Editing a nanobody against the ribosomal protein uL29

Target, large ribosomal subunit protein uL29 from Ignavibacteria (possibly one domain of it): MKMKEIKELTTEELKTALVENYEALTNLKFRNALKQEANPASIRNTRKTIARLLTVQKEREIKTQNN

Starting design, a nanobody numbered sequentially along the chain: DVQLQESGGGLVQAGGSLRLSCAASGSLSDFIAVGWWRQAPGKEREFVARIFRSGKTFLADSVKGRFTISIDSAENTLALQMNRLKPEDTAVYYCFASDDDEYWGQGTQVTVSS

Predicted complex (target, then binder):
Amino acid sequence: MKMKEIKELTTEELKTALVENYEALTNLKFRNALKQEANPASIRNTRKTIARLLTVQKEREIKTQNN
Amino acid sequence: DVQLQESGGGLVQAGGSLRLSCAASGSLSDFIAVGWWRQAPGKEREFVARIFRSGKTFLADSVKGRFTISIDSAENTLALQMNRLKPEDTAVYYCFASDDDEYWGQGTQVTVSS
Repeated sequence: MKMKEIKELTTEELKTALVENYEALTNLKFRNALKQEANPASIRNTRKTIARLLTVQKEREIKTQNN
Repeated sequence: DVQLQESGGGLVQAGGSLRLSCAASGSLSDFIAVGWWRQAPGKEREFVARIFRSGKTFLADSVKGRFTISIDSAENTLALQMNRLKPEDTAVYYCFASDDDEYWGQGTQVTVSS
């Protein structure tokens, strides 16, 4: 998922997308360890997606704590 | 390379129904999320509906209660059931799929006449 799509997610969708991407990453790592044709680029890109999701989640948490 | 192909668009009277379908060259279950966006003339693309691999669905407020998103695993197709259509639903509807990248169909025209 790219940053443009992530920024348009609701907070509930963001939480769901995080869970789904963590599960995908775990499955990719497991398949890679078993040499079942997991693409190392897919692992890296899934980690990037998780990082983007966490960034947007943190930005929203900061805004909800208004000074 | 993932290819997405929409079908089922057309002209319908207000209050009517249409069902859009999206066929994918790969298994839809391999994506994190699949869904629909639309673009009316002179406007930016807007989100319509998304379904995650877990089966959780999300719809835009403007279509809640009228549209339903689903996956037919046996036919490997994504569907959008559109009921109680309004003229403001007139747009090109795009199928999308997302994993570590994003994939878009070419779009299908939906026109709702009053």

Every structure and every binding outcome below is computed, not measured in a laboratory.

1. The first candidate carries the edit E102N, in CDR3 of the nanobody. In the starting design, the E102 side chain hydrogen-bonds to the backbone of the target's K2 and packs against that residue, but it also sits near the target's E5, which has the same negative charge. The edit swaps the acid for a shorter, neutral amide. Computed binding goes down, and the starting design remains the best so far. The model gives no reliable placement for N102, so the cause is uncertain. Removing the like charge is evidently not enough, perhaps because the contacts with K2 go too.

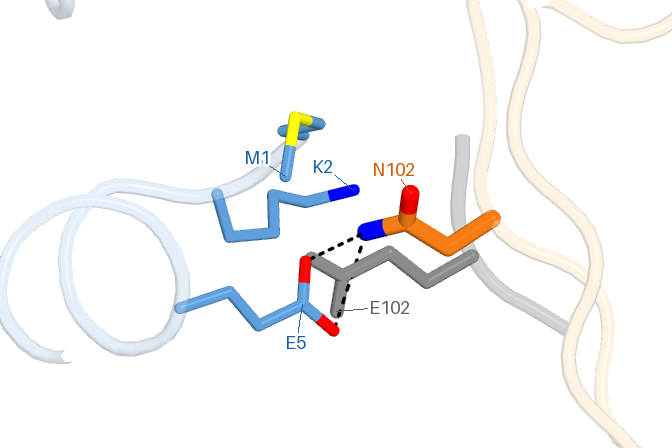
Close-up of E102N, with the old side chain in gray, the new one in orange and the target's M1, K2 and E5 in blue. Each close-up shows one of several predicted models, with close polar atoms joined by dashes; the text follows the consensus of the predictions, so the two can differ.

2. Next comes I32Y, in CDR1. I32 is a greasy, medium-sized residue that makes only slight contact with the target's E20, N21 and A24. Tyrosine is larger, aromatic and carries a hydroxyl group. This candidate scores below the best design so far, which stays unchanged. Y32 has no trustworthy modelled position, so its contacts can't explain the drop; the extra bulk may simply be hard to fit here.

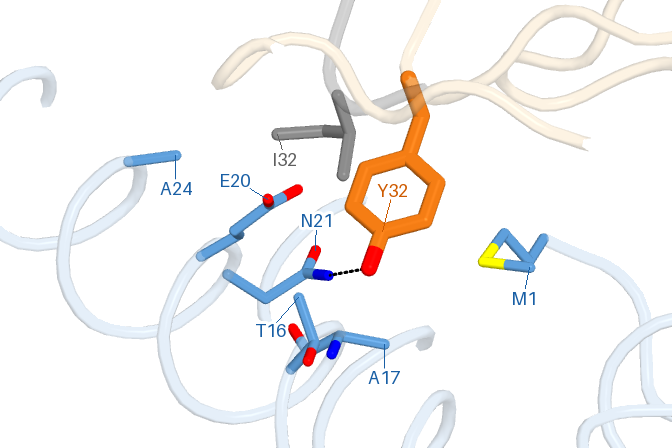
Close-up of I32Y near the target's M1, T16, A17, E20, N21 and A24.

3. K56Y changes a CDR2 residue. K56 is long and positively charged, and it packs on the target's T16. Tyrosine would offer an aromatic ring in its place and give up the charge. The edit is predicted to diminish binding, so K56 is kept. With no dependable pose for Y56, the contacts leave the reason open. One possibility is that a positive charge is useful on a target surface this rich in glutamate.

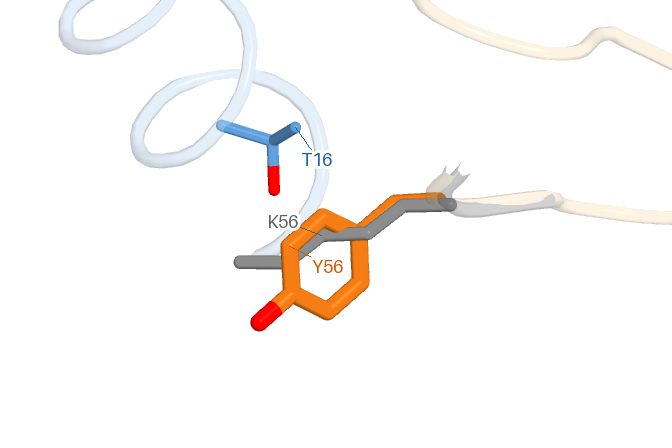
Close-up of K56Y by the target's T16, with the variant laid onto the earlier design's pose.

4. V34A trims a CDR1 side chain that has no steady contact with the target. Both residues are nonpolar; alanine is just smaller. The candidate outperforms the best design so far in silico and takes its place, so A34 is carried forward. A34 doesn't touch the target steadily either. The one listed change is at a neighbor, I32, which now packs on the target's N21. The smaller side chain may let the loop settle a little differently, but the contacts don't prove it.

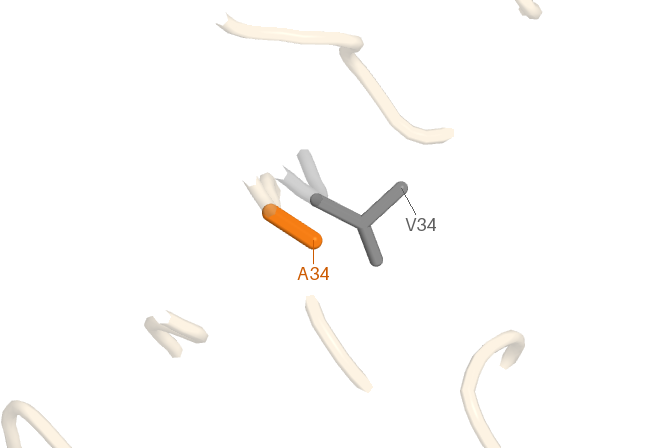
Close-up of V34A, where no target residue is close enough to be drawn.

5. F52W is in CDR2. F52 packs on the target's T16, A17 and E20, and the edit exchanges one aromatic side chain for a larger one that can also form a hydrogen bond. Computed binding goes up, and W52 joins A34 in the best design so far. W52 keeps all three contacts, adds packing on M1 and E13, and hydrogen-bonds to E13. Nearby, the binder's R50 gains packing on E13 but loses it on L9. The likely benefit is the wider aromatic surface together with the new polar contact.

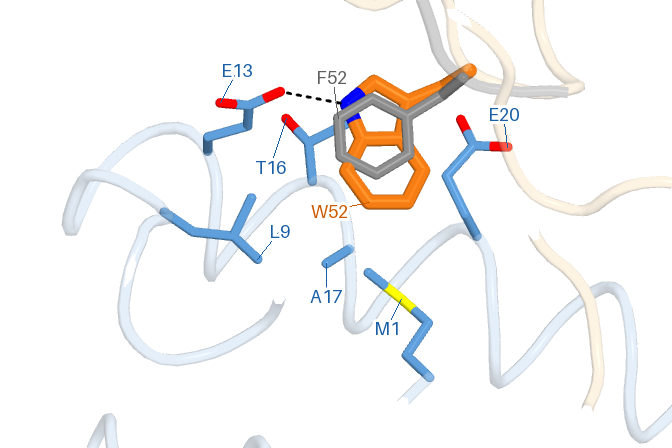
Close-up of F52W among the target's M1, L9, E13, T16, A17 and E20.

6. S54W puts the same large aromatic residue two positions along, still in CDR2. S54 is small and polar, and it hydrogen-bonds to the target's E20 through both its backbone and its side chain. The candidate is expected to be a much weaker binder, and S54 stays. W54 can't be placed with confidence. A side chain this bulky probably doesn't fit where a small one sits so close to E20.

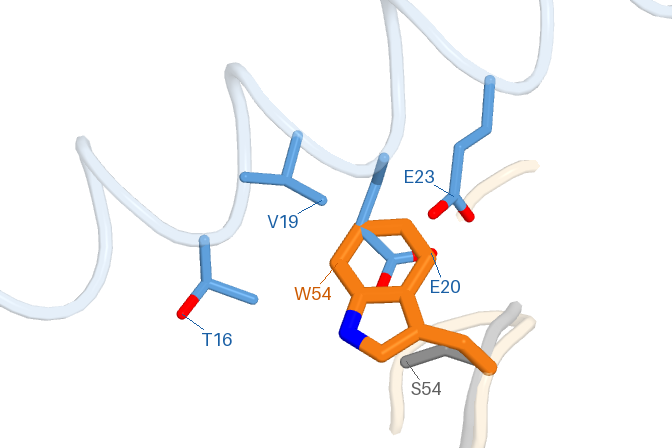
Close-up of S54W near the target's T16, V19, E20 and E23, with the variant laid onto the earlier design's pose.

7. R50P replaces a charged CDR2 residue with a rigid, uncharged one. R50 packs on the target's E13 and forms a salt bridge with it. The loss is large: this candidate falls far below the best design so far in computed binding, and R50 is retained. No clear pose emerges for P50. Proline can't form a salt bridge, which probably accounts for at least part of the drop.

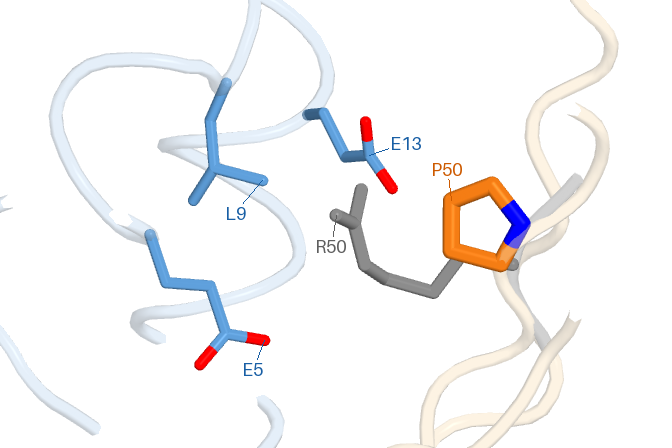
Close-up of R50P by the target's E5, L9 and E13, with the variant laid onto the earlier design's pose.

8. I32S returns to CDR1. In the current best design, I32 packs on the target's M1, E20 and N21. Serine is smaller and polar. The candidate greatly underperforms in silico, leaving I32 in place. S32 keeps no steady contact with the target, so the lost nonpolar packing is a reasonable explanation.

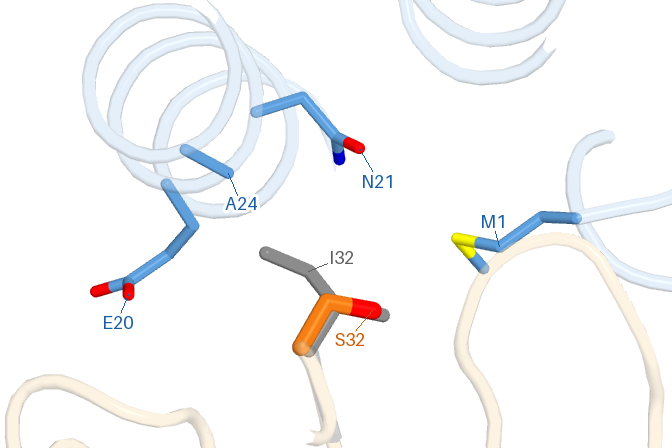
Close-up of I32S near the target's M1, E20, N21 and A24.

9. W52S tests the CDR2 tryptophan, which packs on the target's M1, E13, T16, A17 and E20 and hydrogen-bonds to E13. Serine would remove nearly all of that surface. The edit is predicted to diminish binding severely, and W52 stays. The model finds no convincing position for S52, but a small side chain can't cover the area an aromatic one did.

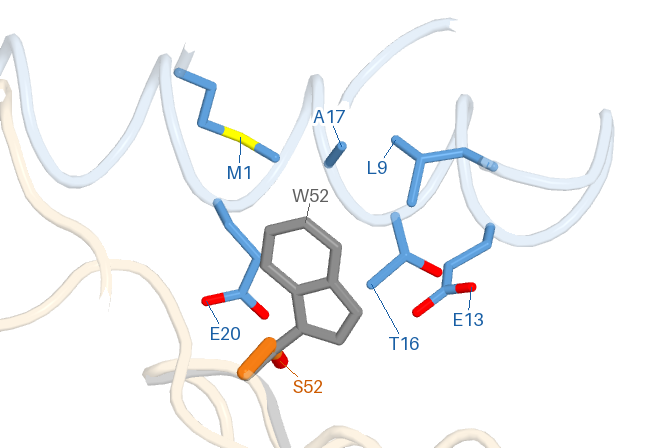
Close-up of W52S among the target's M1, L9, E13, T16, A17 and E20, with the variant laid onto the earlier design's pose.

10. I32Y is tried again, now with A34 and W52 present. I32 still packs on the target's M1, E20 and N21. Computed binding drops sharply, and isoleucine is kept. This time the new residue can be placed: Y32 packs on A24 and hydrogen-bonds to T46, but the three earlier contacts are gone. The new contacts apparently don't make up for the old ones, perhaps because the larger ring can't occupy the same space.

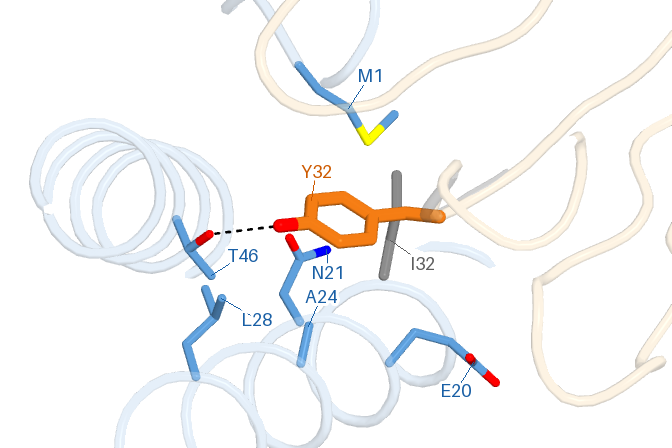
Close-up of I32Y near the target's M1, E20, N21, A24, L28 and T46.

11. F58N exchanges an aromatic CDR2 residue for a small polar one. F58 packs on the target's E12, E13 and T16. The candidate scores far below the best design so far, which is unchanged. N58 has no well-defined pose. The loss of a broad nonpolar side chain is the likeliest reason.

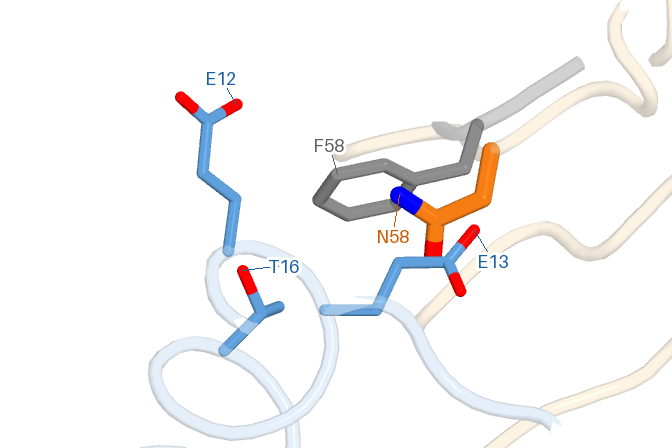
Close-up of F58N by the target's E12, E13 and T16.

12. R50V makes position 50 nonpolar without proline's rigidity. As before, R50 packs on the target's E13 and pairs with its negative charge. This is expected to be a far weaker binder, so arginine remains. V50 isn't confidently positioned, but it has no charge to offer E13, a shortcoming it shares with proline.

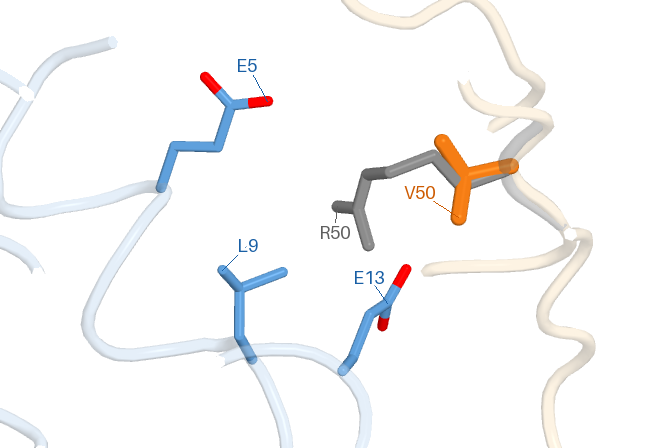
Close-up of R50V by the target's E5, L9 and E13, with the variant laid onto the earlier design's pose.

13. S98A is a small change in CDR3 that removes a single hydroxyl group. S98 uses it to hydrogen-bond to the target's E5. Computed binding goes down, and S98 is retained. A98 has no steady contact with the target, and the binder's R50 also loses its packing on E13. The missing hydrogen bond is a plausible cause, though the change at R50 may contribute.

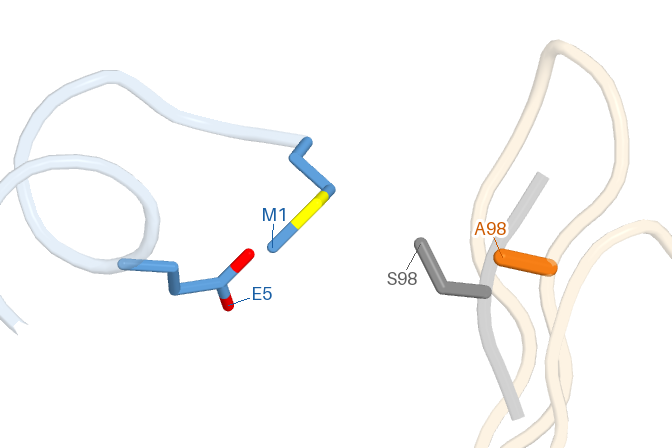
Close-up of S98A near the target's M1 and E5.

14. D100F, also in CDR3, trades a small acid for a large aromatic residue. D100 hydrogen-bonds to the target's S42 and packs on N45. The candidate underperforms the best design so far in silico, and D100 stays. F100 packs on L28 and S42, while I32 gains packing on A24. More nonpolar contact is therefore no guarantee of a better score; the lost polar contact may matter more.

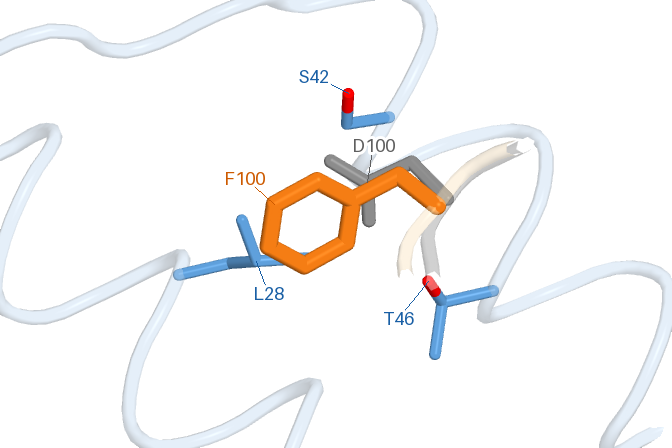
Close-up of D100F by the target's L28, S42 and T46, with the old binder laid onto the new pose.

15. E102R reverses the charge at a CDR3 position seen earlier. In the current best design, the only contact listed for E102 is an unfavorable one, its like charge close to the target's E5. The edit is predicted to boost binding by a wide margin, and R102 is carried forward with A34 and W52. R102 packs on E5 and forms a salt bridge with E8. Replacing repulsion with attraction is the natural inference.

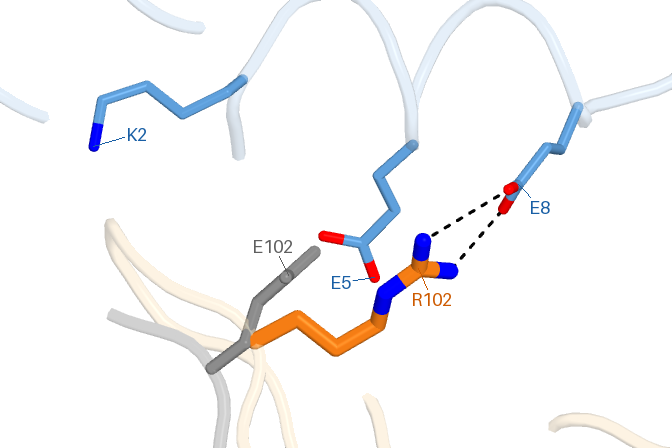
Close-up of E102R near the target's K2, E5 and E8.

16. I32E places an acid in CDR1, where I32 packs on the target's M1, E20 and N21. The result is a lower computed score, and isoleucine holds its place. E32 does find partners: it packs on M1, hydrogen-bonds to that residue's backbone and also hydrogen-bonds to N21. Even so, a negative charge near E20 is probably unwelcome, and the nonpolar side chain is lost.

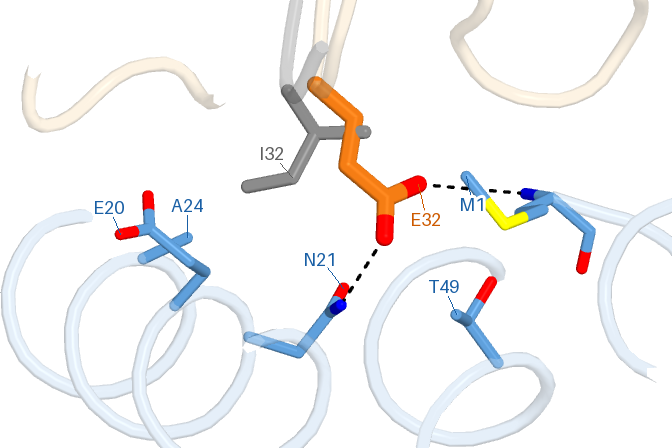
Close-up of I32E near the target's M1, E20, N21, A24 and T49.

17. R102T asks whether a short, neutral, polar residue can stand in for the CDR3 arginine, which packs on the target's E5 and forms a salt bridge with E8. This candidate is expected to be a weaker binder, so R102 remains. T102 hydrogen-bonds to E5 but has no contact with E8. Without a positive charge, it can't replace the salt bridge.

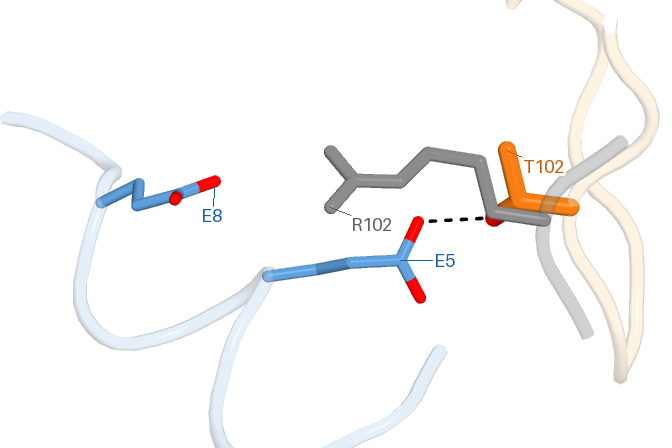
Close-up of R102T by the target's E5 and E8.

18. F96Y adds a hydroxyl group to an aromatic residue at the start of CDR3. F96 only grazes the target's E5. Computed binding is essentially unchanged, and the best design so far keeps F96. Y96 touches E5 just as lightly, which fits the flat result. Elsewhere, the binder's F58 loses its packing on E12, with no visible effect on the score.

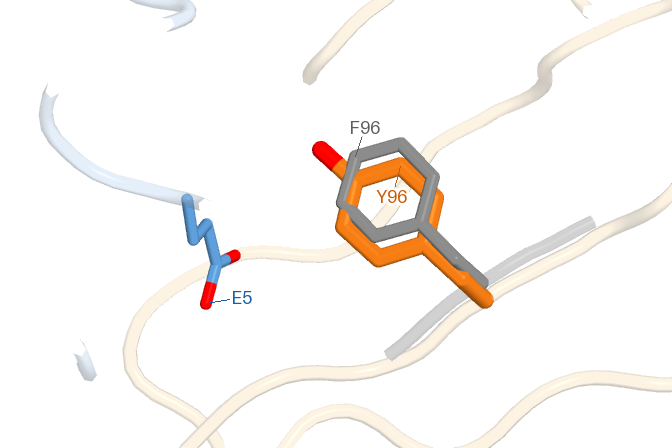
Close-up of F96Y by the target's E5.

19. R50S puts a small polar residue in CDR2 where R50 packs on the target's E13 and forms a salt bridge with it. Computed binding falls steeply, and R50 is kept. S50 has no reliable modelled pose. Serine is polar but uncharged, so it too lacks what is needed to pair with E13's charge.

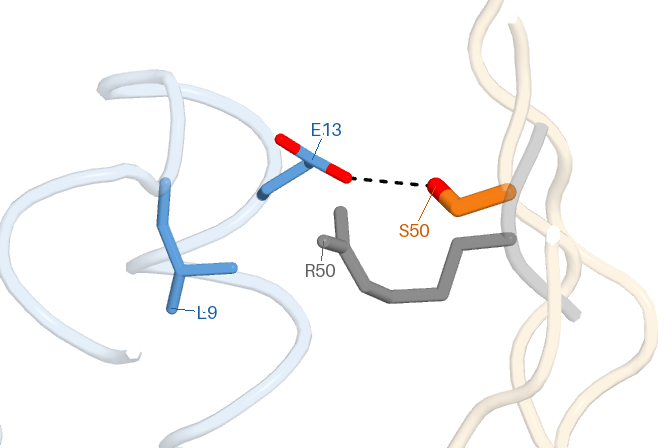
Close-up of R50S by the target's L9 and E13.

The overall best design is the starting nanobody with V34A/F52W/E102R, and its computed binding is far better than the start's: DVQLQESGGGLVQAGGSLRLSCAASGSLSDFIAAGWWRQAPGKEREFVARIWRSGKTFLADSVKGRFTISIDSAENTLALQMNRLKPEDTAVYYCFASDDDRYWGQGTQVTVSS

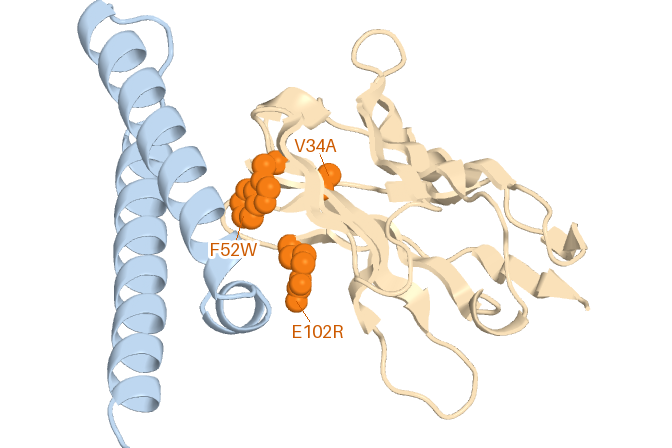
The whole final complex, with the target in pale blue, the binder in pale orange and the side chains that differ from the start as orange spheres.

What this target wants from a binder, as far as these predictions go, is positive charge and aromatic surface against a helix lined with glutamates. They favor arginine at position 50, facing the target's E13; proline, valine and serine all fare far worse there. They also favor arginine at 102, near E5 and E8, over glutamate and threonine. Asparagine at 102 was tried only in the starting design, where it scored below glutamate.

Broad aromatic residues are favored at 52, where tryptophan beats phenylalanine and serine does badly, and at 58, where asparagine is a poor substitute for phenylalanine. Position 32 suits a medium-sized nonpolar residue: tyrosine, serine and glutamate all lower the score.

Small polar residues look best at 54 and 98, which hydrogen-bond to E20 and E5. Aspartate is preferred to phenylalanine at 100, and lysine to tyrosine at 56, though the reason at 56 is unclear. Alanine at 34 helps without touching the target, so its effect is probably indirect.

The predictions advise against losing the positive charges that face the glutamates, shrinking the aromatic residues at 52 and 58, or forcing bulk into position 54. They also suggest that a new contact is worth little if it costs a better one.